# Mutating a minibinder against a pectinesterase inhibitor domain

The target is a pectinesterase inhibitor domain-containing protein.

Target sequence: MVDIIKSKANTTLNKINQLIKGKQEPNQKEALNSCAGRYKAILVADVPKSVAALKQGDPKFAEDGANDAAVEANTCENGFKGKSPLSDQNIAMHDVAAITAAIVKQLL

Starting binder sequence: LIDNLNTLESILKRFIYGINKVTKPSIAKQAADVKSGIEKELSIVRSVKSDAKKGKISDADTLKKIRASAMRLLVLGDQAVRLQDANN

Backbone model:
Amino acid sequence: MVDIIKSKANTTLNKINQLIKGKQEPNQKEALNSCAGRYKAILVADVPKSVAALKQGDPKFAEDGANDAAVEANTCENGFKGKSPLSDQNIAMHDVAAITAAIVKQLL
Amino acid sequence: LIDNLNTLESILKRFIYGINKVTKPSIAKQAADVKSGIEKELSIVRSVKSDAKKGKISDADTLKKIRASAMRLLVLGDQAVRLQDANN
């Protein structure tokens, strides 16, 4: 599950970078830049935290990494104030992150 | 511990539901293999739940089996979601 979070974050970041290169309204471009930072945080912080925690046998920090990824996706979506071009990506990230956190919390 | 086994069963069924939506011929064998792995895990969970309800296994052994199934579920779930993504 953590590997799929990483994969979806890479794919979404690639789409964000493509949209940023296109013609965007200033408020849309600002929201896209914020999302790029959030999805990068998933890759450089949330995923490594979850991987390290599972290797060390400490599921609480794996849960925290997955929950943080879900929050990043939701915050990205909300930044567009109902006009998101990333809703499918943000929903997919939130859903895989939330079910990962639930598995760790309830079963480990 | 029965609640944990019920949770495992529910999540495994959710992944079966998702993998059943794979229609792309190029990944059909991979989807069948992943589905088979999830169905095997579901059978294990159901057997553990039956044994636990009958008092045939200790709480310590039941918990050990729950944790092992949860670790396999993290791997199987990754495989299932990758195939669902590839189908789209």

Every structure and binding outcome here is a computational prediction, not an experimental measurement.

## Design 1: R14->L

R14->L, in helix 1, yields a binder predicted to grip the target far more firmly than the starting sequence. Both side chains lie against target I99, but leucine meets that hydrophobic residue without bringing a charge along, which probably explains the gain. The neighbouring contacts also shift: binder T7 and L8 move from target L107 to Q106, and binder N4 switches its hydrogen bond from the backbone of Q106 to its side chain. This design becomes the parent sequence.

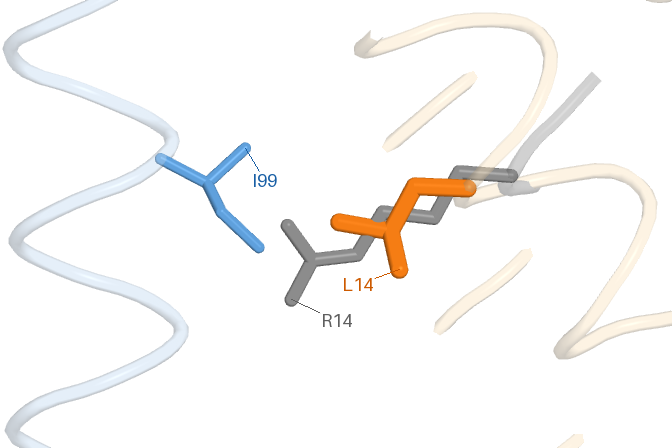
R14->L beside target I99, with the old side chain in gray, the new one in orange and the target residue in blue. In every panel, a dashed line is a polar contact in that particular model; only those that persist from model to model count as bonds in the text.

## Design 2: I66->Q

With I66->Q in helix 3, the model suggests a poorer binder than the parent sequence. Isoleucine only grazes target Q106, whereas glutamine hydrogen-bonds to its backbone. Binder A70 also reaches Q106, but binder N4 trades its hydrogen bond there for a simple contact. The new bond may not repay the lost one, and I66 stays.

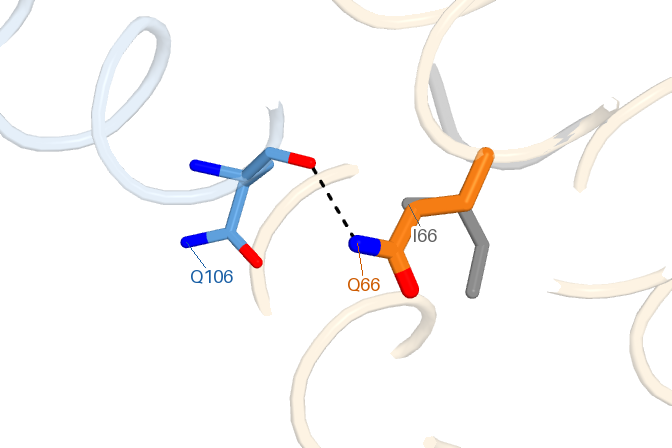
Binder I66->Q beside target Q106.

## Design 3: R67->F

The predicted outcome of R67->F, in helix 3, is a large loss of binding. Arginine leans on target L107 and hydrogen-bonds to the backbone of L107 and L108, at the target's C-terminus. The model cannot place the mutant reliably, but a phenyl ring has no donors for those bonds, which is a plausible cause. R67 is retained.

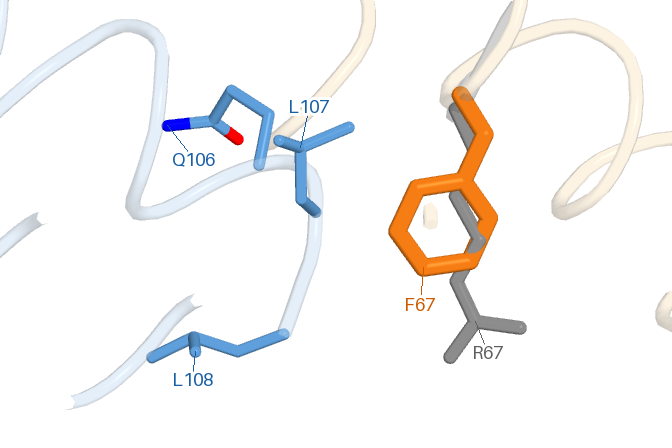
R67->F overlaid on the parent's pose, with target Q106, L107 and L108.

## Design 4: M71->Q

M71->Q, in helix 3, gives a binder expected to hold the target about as firmly as the parent sequence. Glutamine touches target L107 as methionine does, so this contact seems to tolerate a polar tip. Binder A70 picks up target Q106, while binder L74 loses its backbone hydrogen bond to target M1 and its contact with target V104. The mutation is not carried forward.

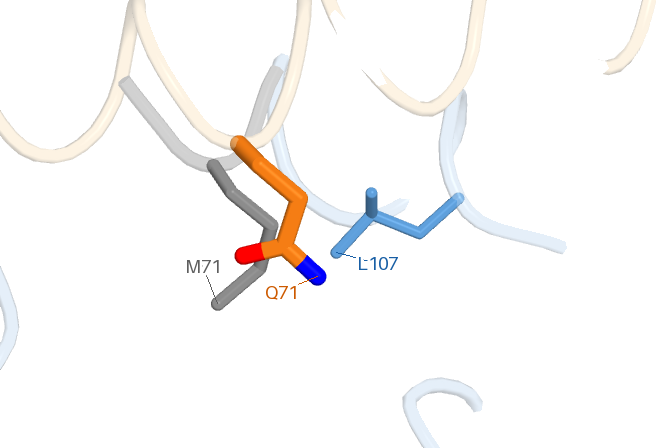
Binder M71->Q next to target L107.

## Design 5: D78->E

D78->E in helix 3 leaves the binder, by prediction, on par with the parent sequence. Aspartate rests against target I4, close to the negative charge of target D3. The longer glutamate keeps I4 and reaches target M1, touching it and hydrogen-bonding to its backbone, but it remains an acid near D3. The added contacts bring no evident benefit, and D78 stays.

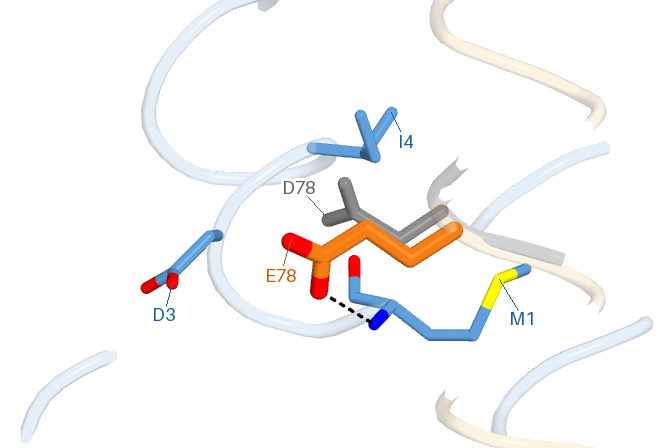
D78->E among target M1, D3 and I4.

## Design 6: R82->N

The computed outcome of R82->N, late in helix 3, is no real change in binding. Asparagine preserves the contact with target I4, suggesting that arginine's length and charge are dispensable here. Elsewhere, binder L74 gains target L54, binder D78 touches and hydrogen-bonds to target M1, and binder F15 loses target I103. The parent sequence keeps R82.

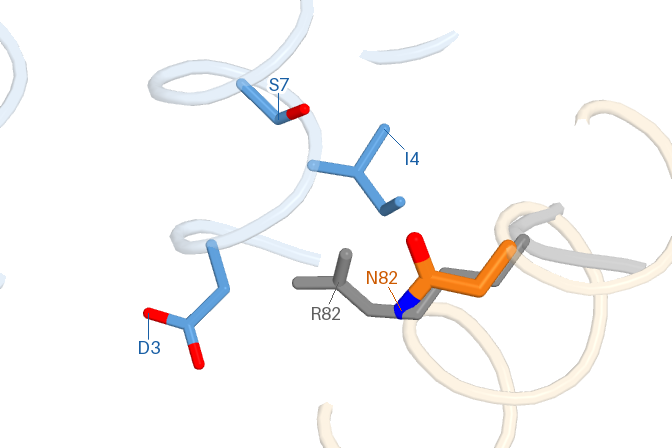
R82->N with target D3, I4 and S7.

## Design 7: D85->Y

D85->Y, near the end of helix 3, yields a binder predicted to grip far less firmly than the parent sequence. Aspartate forms a salt bridge with target K8. Tyrosine still lies against the lysine but cannot pair with its charge, so the ionic interaction appears to be what counts. D85 remains.

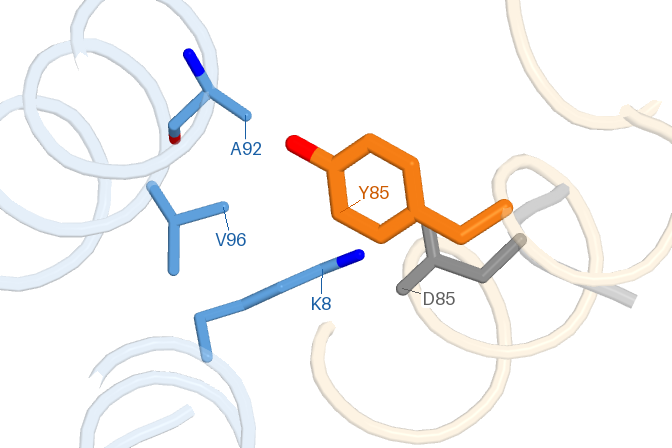
D85->Y with target K8, A92 and V96.

## Design 8: G77->F

With G77->F in helix 3, the prediction is a much poorer binder than the parent sequence. Glycine just brushes target M1, and the mutant has no dependable bound structure to inspect. There may simply be no room for an aromatic ring where this helix passes the target. The mutation is dropped.

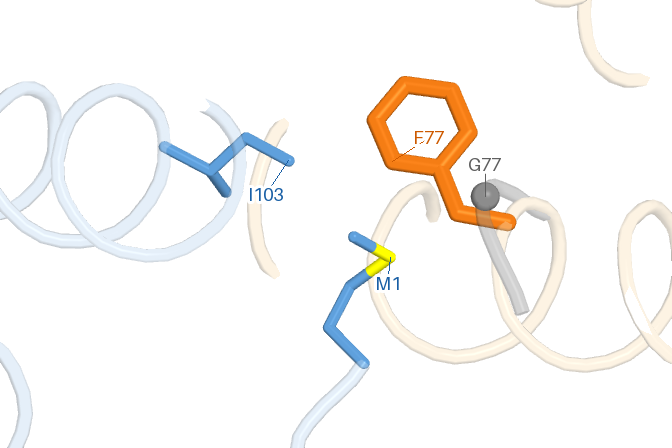
G77->F near target M1 and I103.

## Design 9: I11->S

The modelled result of I11->S, in helix 1, is a severe loss of binding. Isoleucine covers target A102 and I103, a hydrophobic patch. The mutant's placement is uncertain, but a small, polar serine would presumably leave that patch poorly buried. I11 is kept.

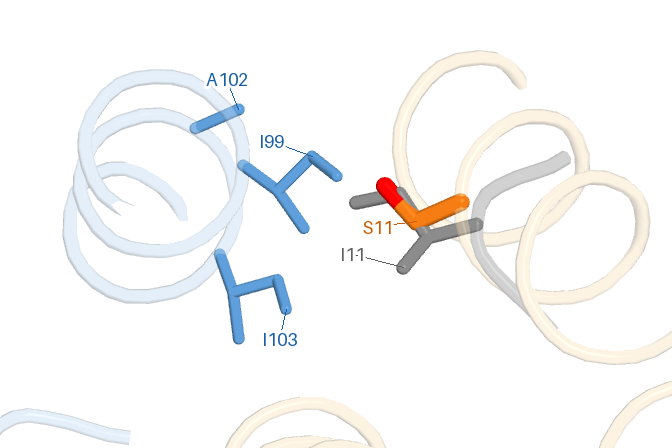
I11->S facing target I99, A102 and I103.

## Design 10: L73->V

L73->V, in helix 3, produces a binder expected to hold on much less firmly than the parent sequence. Valine still meets target I103, but neighbouring binder L74 loses its backbone-to-backbone hydrogen bond with target M1. That bond also disappears in design 4 at no clear cost, so the contacts alone do not explain the drop. Valine's shorter reach and lower helix propensity may contribute, and L73 stays.

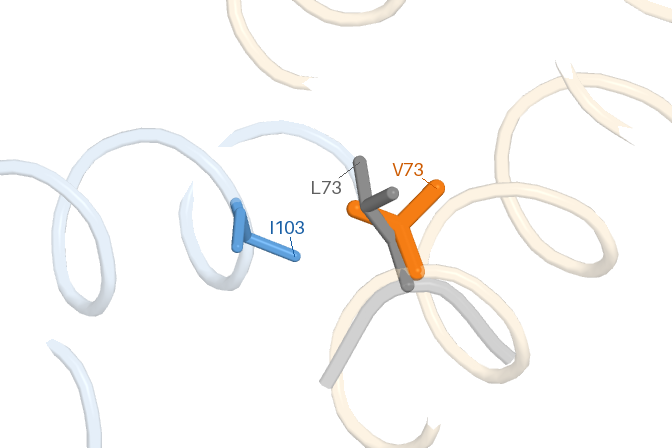
Binder L73->V against target I103.

## Design 11: L73->R

L73->R, at the same helix 3 position, is modelled as a far poorer binder than the parent sequence. No trustworthy complex emerges. Arginine would bring a long, charged side chain to the hydrophobic target I103, and together with the valine result this suggests that the site needs both leucine's shape and its nonpolar character. The parent sequence is unchanged.

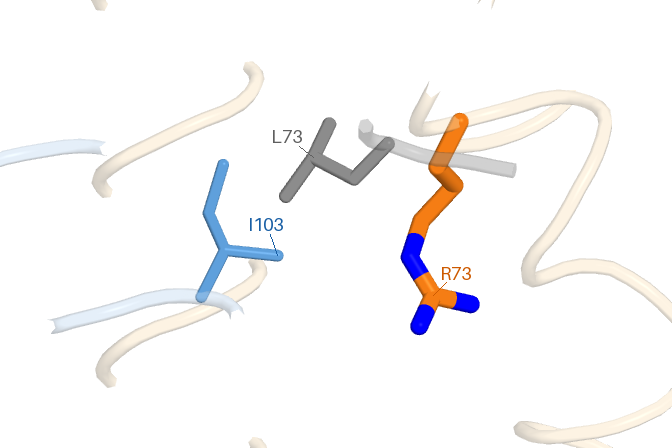
L73->R superimposed on the parent's pose beside target I103.

## Design 12: L8->I

The predicted outcome of L8->I, in helix 1, is a large loss of binding. Leucine sits against target Q106, and the model finds no convincing arrangement for the mutant. The two residues match in size and are both hydrophobic, so the likely issue is shape: isoleucine branches next to the backbone, which could disturb the helix or its packing. L8 is retained.

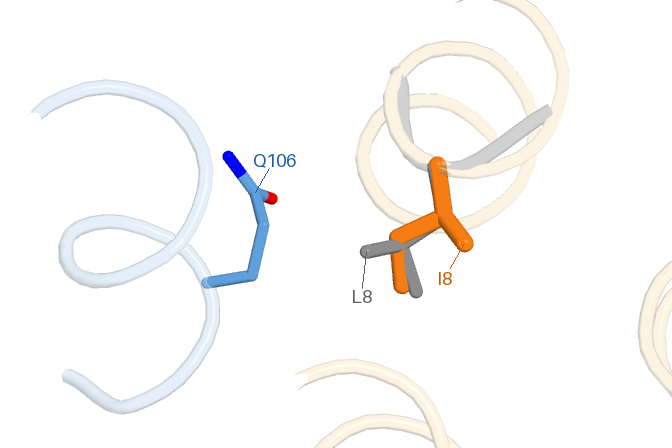
L8->I laid over the parent's pose, with target Q106.

## Design 13: D78->P

D78->P yields a binder computed to grip far less firmly than the parent sequence. Aspartate contacts target I4 near target D3, while the mutant cannot be positioned with any certainty. Proline removes the like charge, but it lacks a backbone NH and probably distorts helix 3, which carries much of the interface. It is not kept.

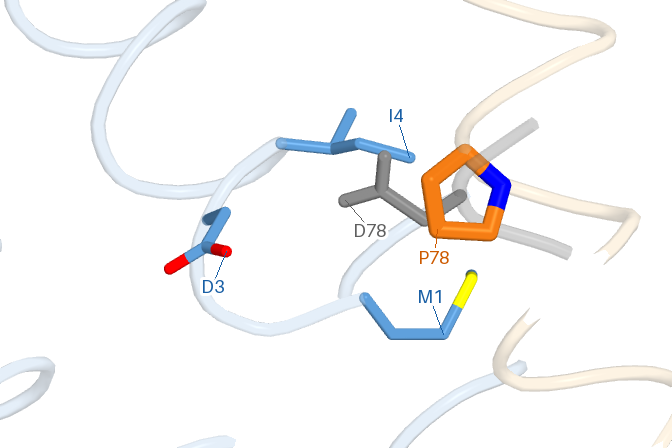
D78->P with target M1, D3 and I4.

## Design 14: N4->R

With N4->R, early in helix 1, the model suggests a better binder than the parent sequence. Asparagine hydrogen-bonds to target Q106 alone. Arginine lies along Q106 and bonds to the backbone of both that residue and target L108. Its reach and hydrogen-bond donors seem well suited to the oxygens at the target's C-terminal end, much as with binder R67. R4 joins L14 in the new parent sequence.

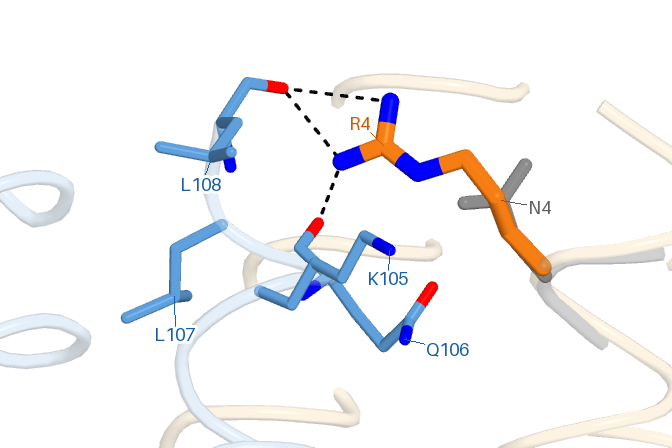
N4->R alongside target K105, Q106, L107 and L108.

## Design 15: D78->E

On the new parent sequence, the predicted outcome of D78->E is no real change in binding. Glutamate again keeps target I4 and adds a contact and a backbone hydrogen bond with target M1. It also approaches target D3, which the aspartate in this parent does not, so repulsion may offset the additions. D78 stays.

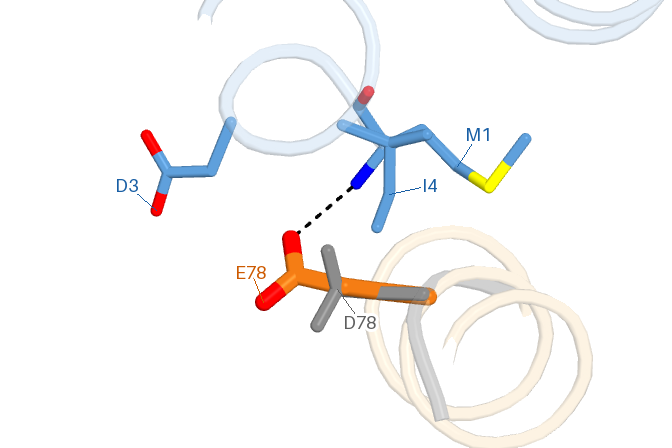
D78->E beside target M1, D3 and I4.

## Design 16: I11->M

I11->M, in helix 1, gives a binder expected to grip less firmly than the parent sequence. Methionine still covers target A102 and I103, but binder L14 loses target I99 and binder F15 loses target M1. Binder A70 and L74 gain contacts with target Q106 and L54 respectively, and binder D78 bonds to the backbone of target I4. These apparently fail to make up for a less well seated helix 1, and I11 is kept.

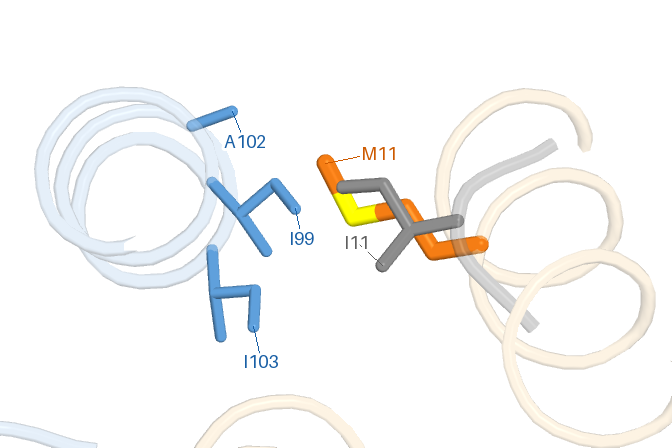
I11->M with target I99, A102 and I103.

## The final design

The best design overall is design 14, which carries R14->L and N4->R. It is predicted to bind far better than the starting sequence, with a confidently modelled interface.

Final binder sequence: LIDRLNTLESILKLFIYGINKVTKPSIAKQAADVKSGIEKELSIVRSVKSDAKKGKISDADTLKKIRASAMRLLVLGDQAVRLQDANN

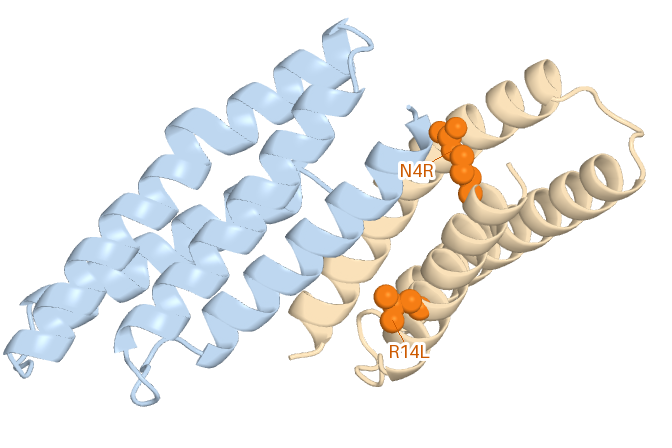
The whole final complex, with the target in pale blue, the binder in pale orange and the mutated side chains R4 and L14 as orange spheres.

## What this target wants from a binder

The predictions favor a hydrophobic centre with polar anchors at either end. In the centre, binder I11, L14, F15, L73 and L74 cover target M1, I99, A102, I103 and V104. Leucine is much preferred to arginine at binder position 14, and shape matters too: isoleucine fares best of the residues tried at 11, and leucine at 73 and at 8, beside target Q106.

At one end, the models favor arginines at binder positions 4 and 67, bonding to the backbone of target residues Q106 to L108. At the other, they favor an aspartate at binder position 85, paired with target K8. Binder positions 71, 78 and 82 are more forgiving, accepting glutamine, glutamate and asparagine respectively without predicted gain or loss.

In the binder, the predictions argue against polar or charged residues at 11 and 73, beta-branched replacements at 8 and 73, aromatics in place of R67 or D85, glutamine at 66, a bulky ring at G77, and proline at 78 within helix 3.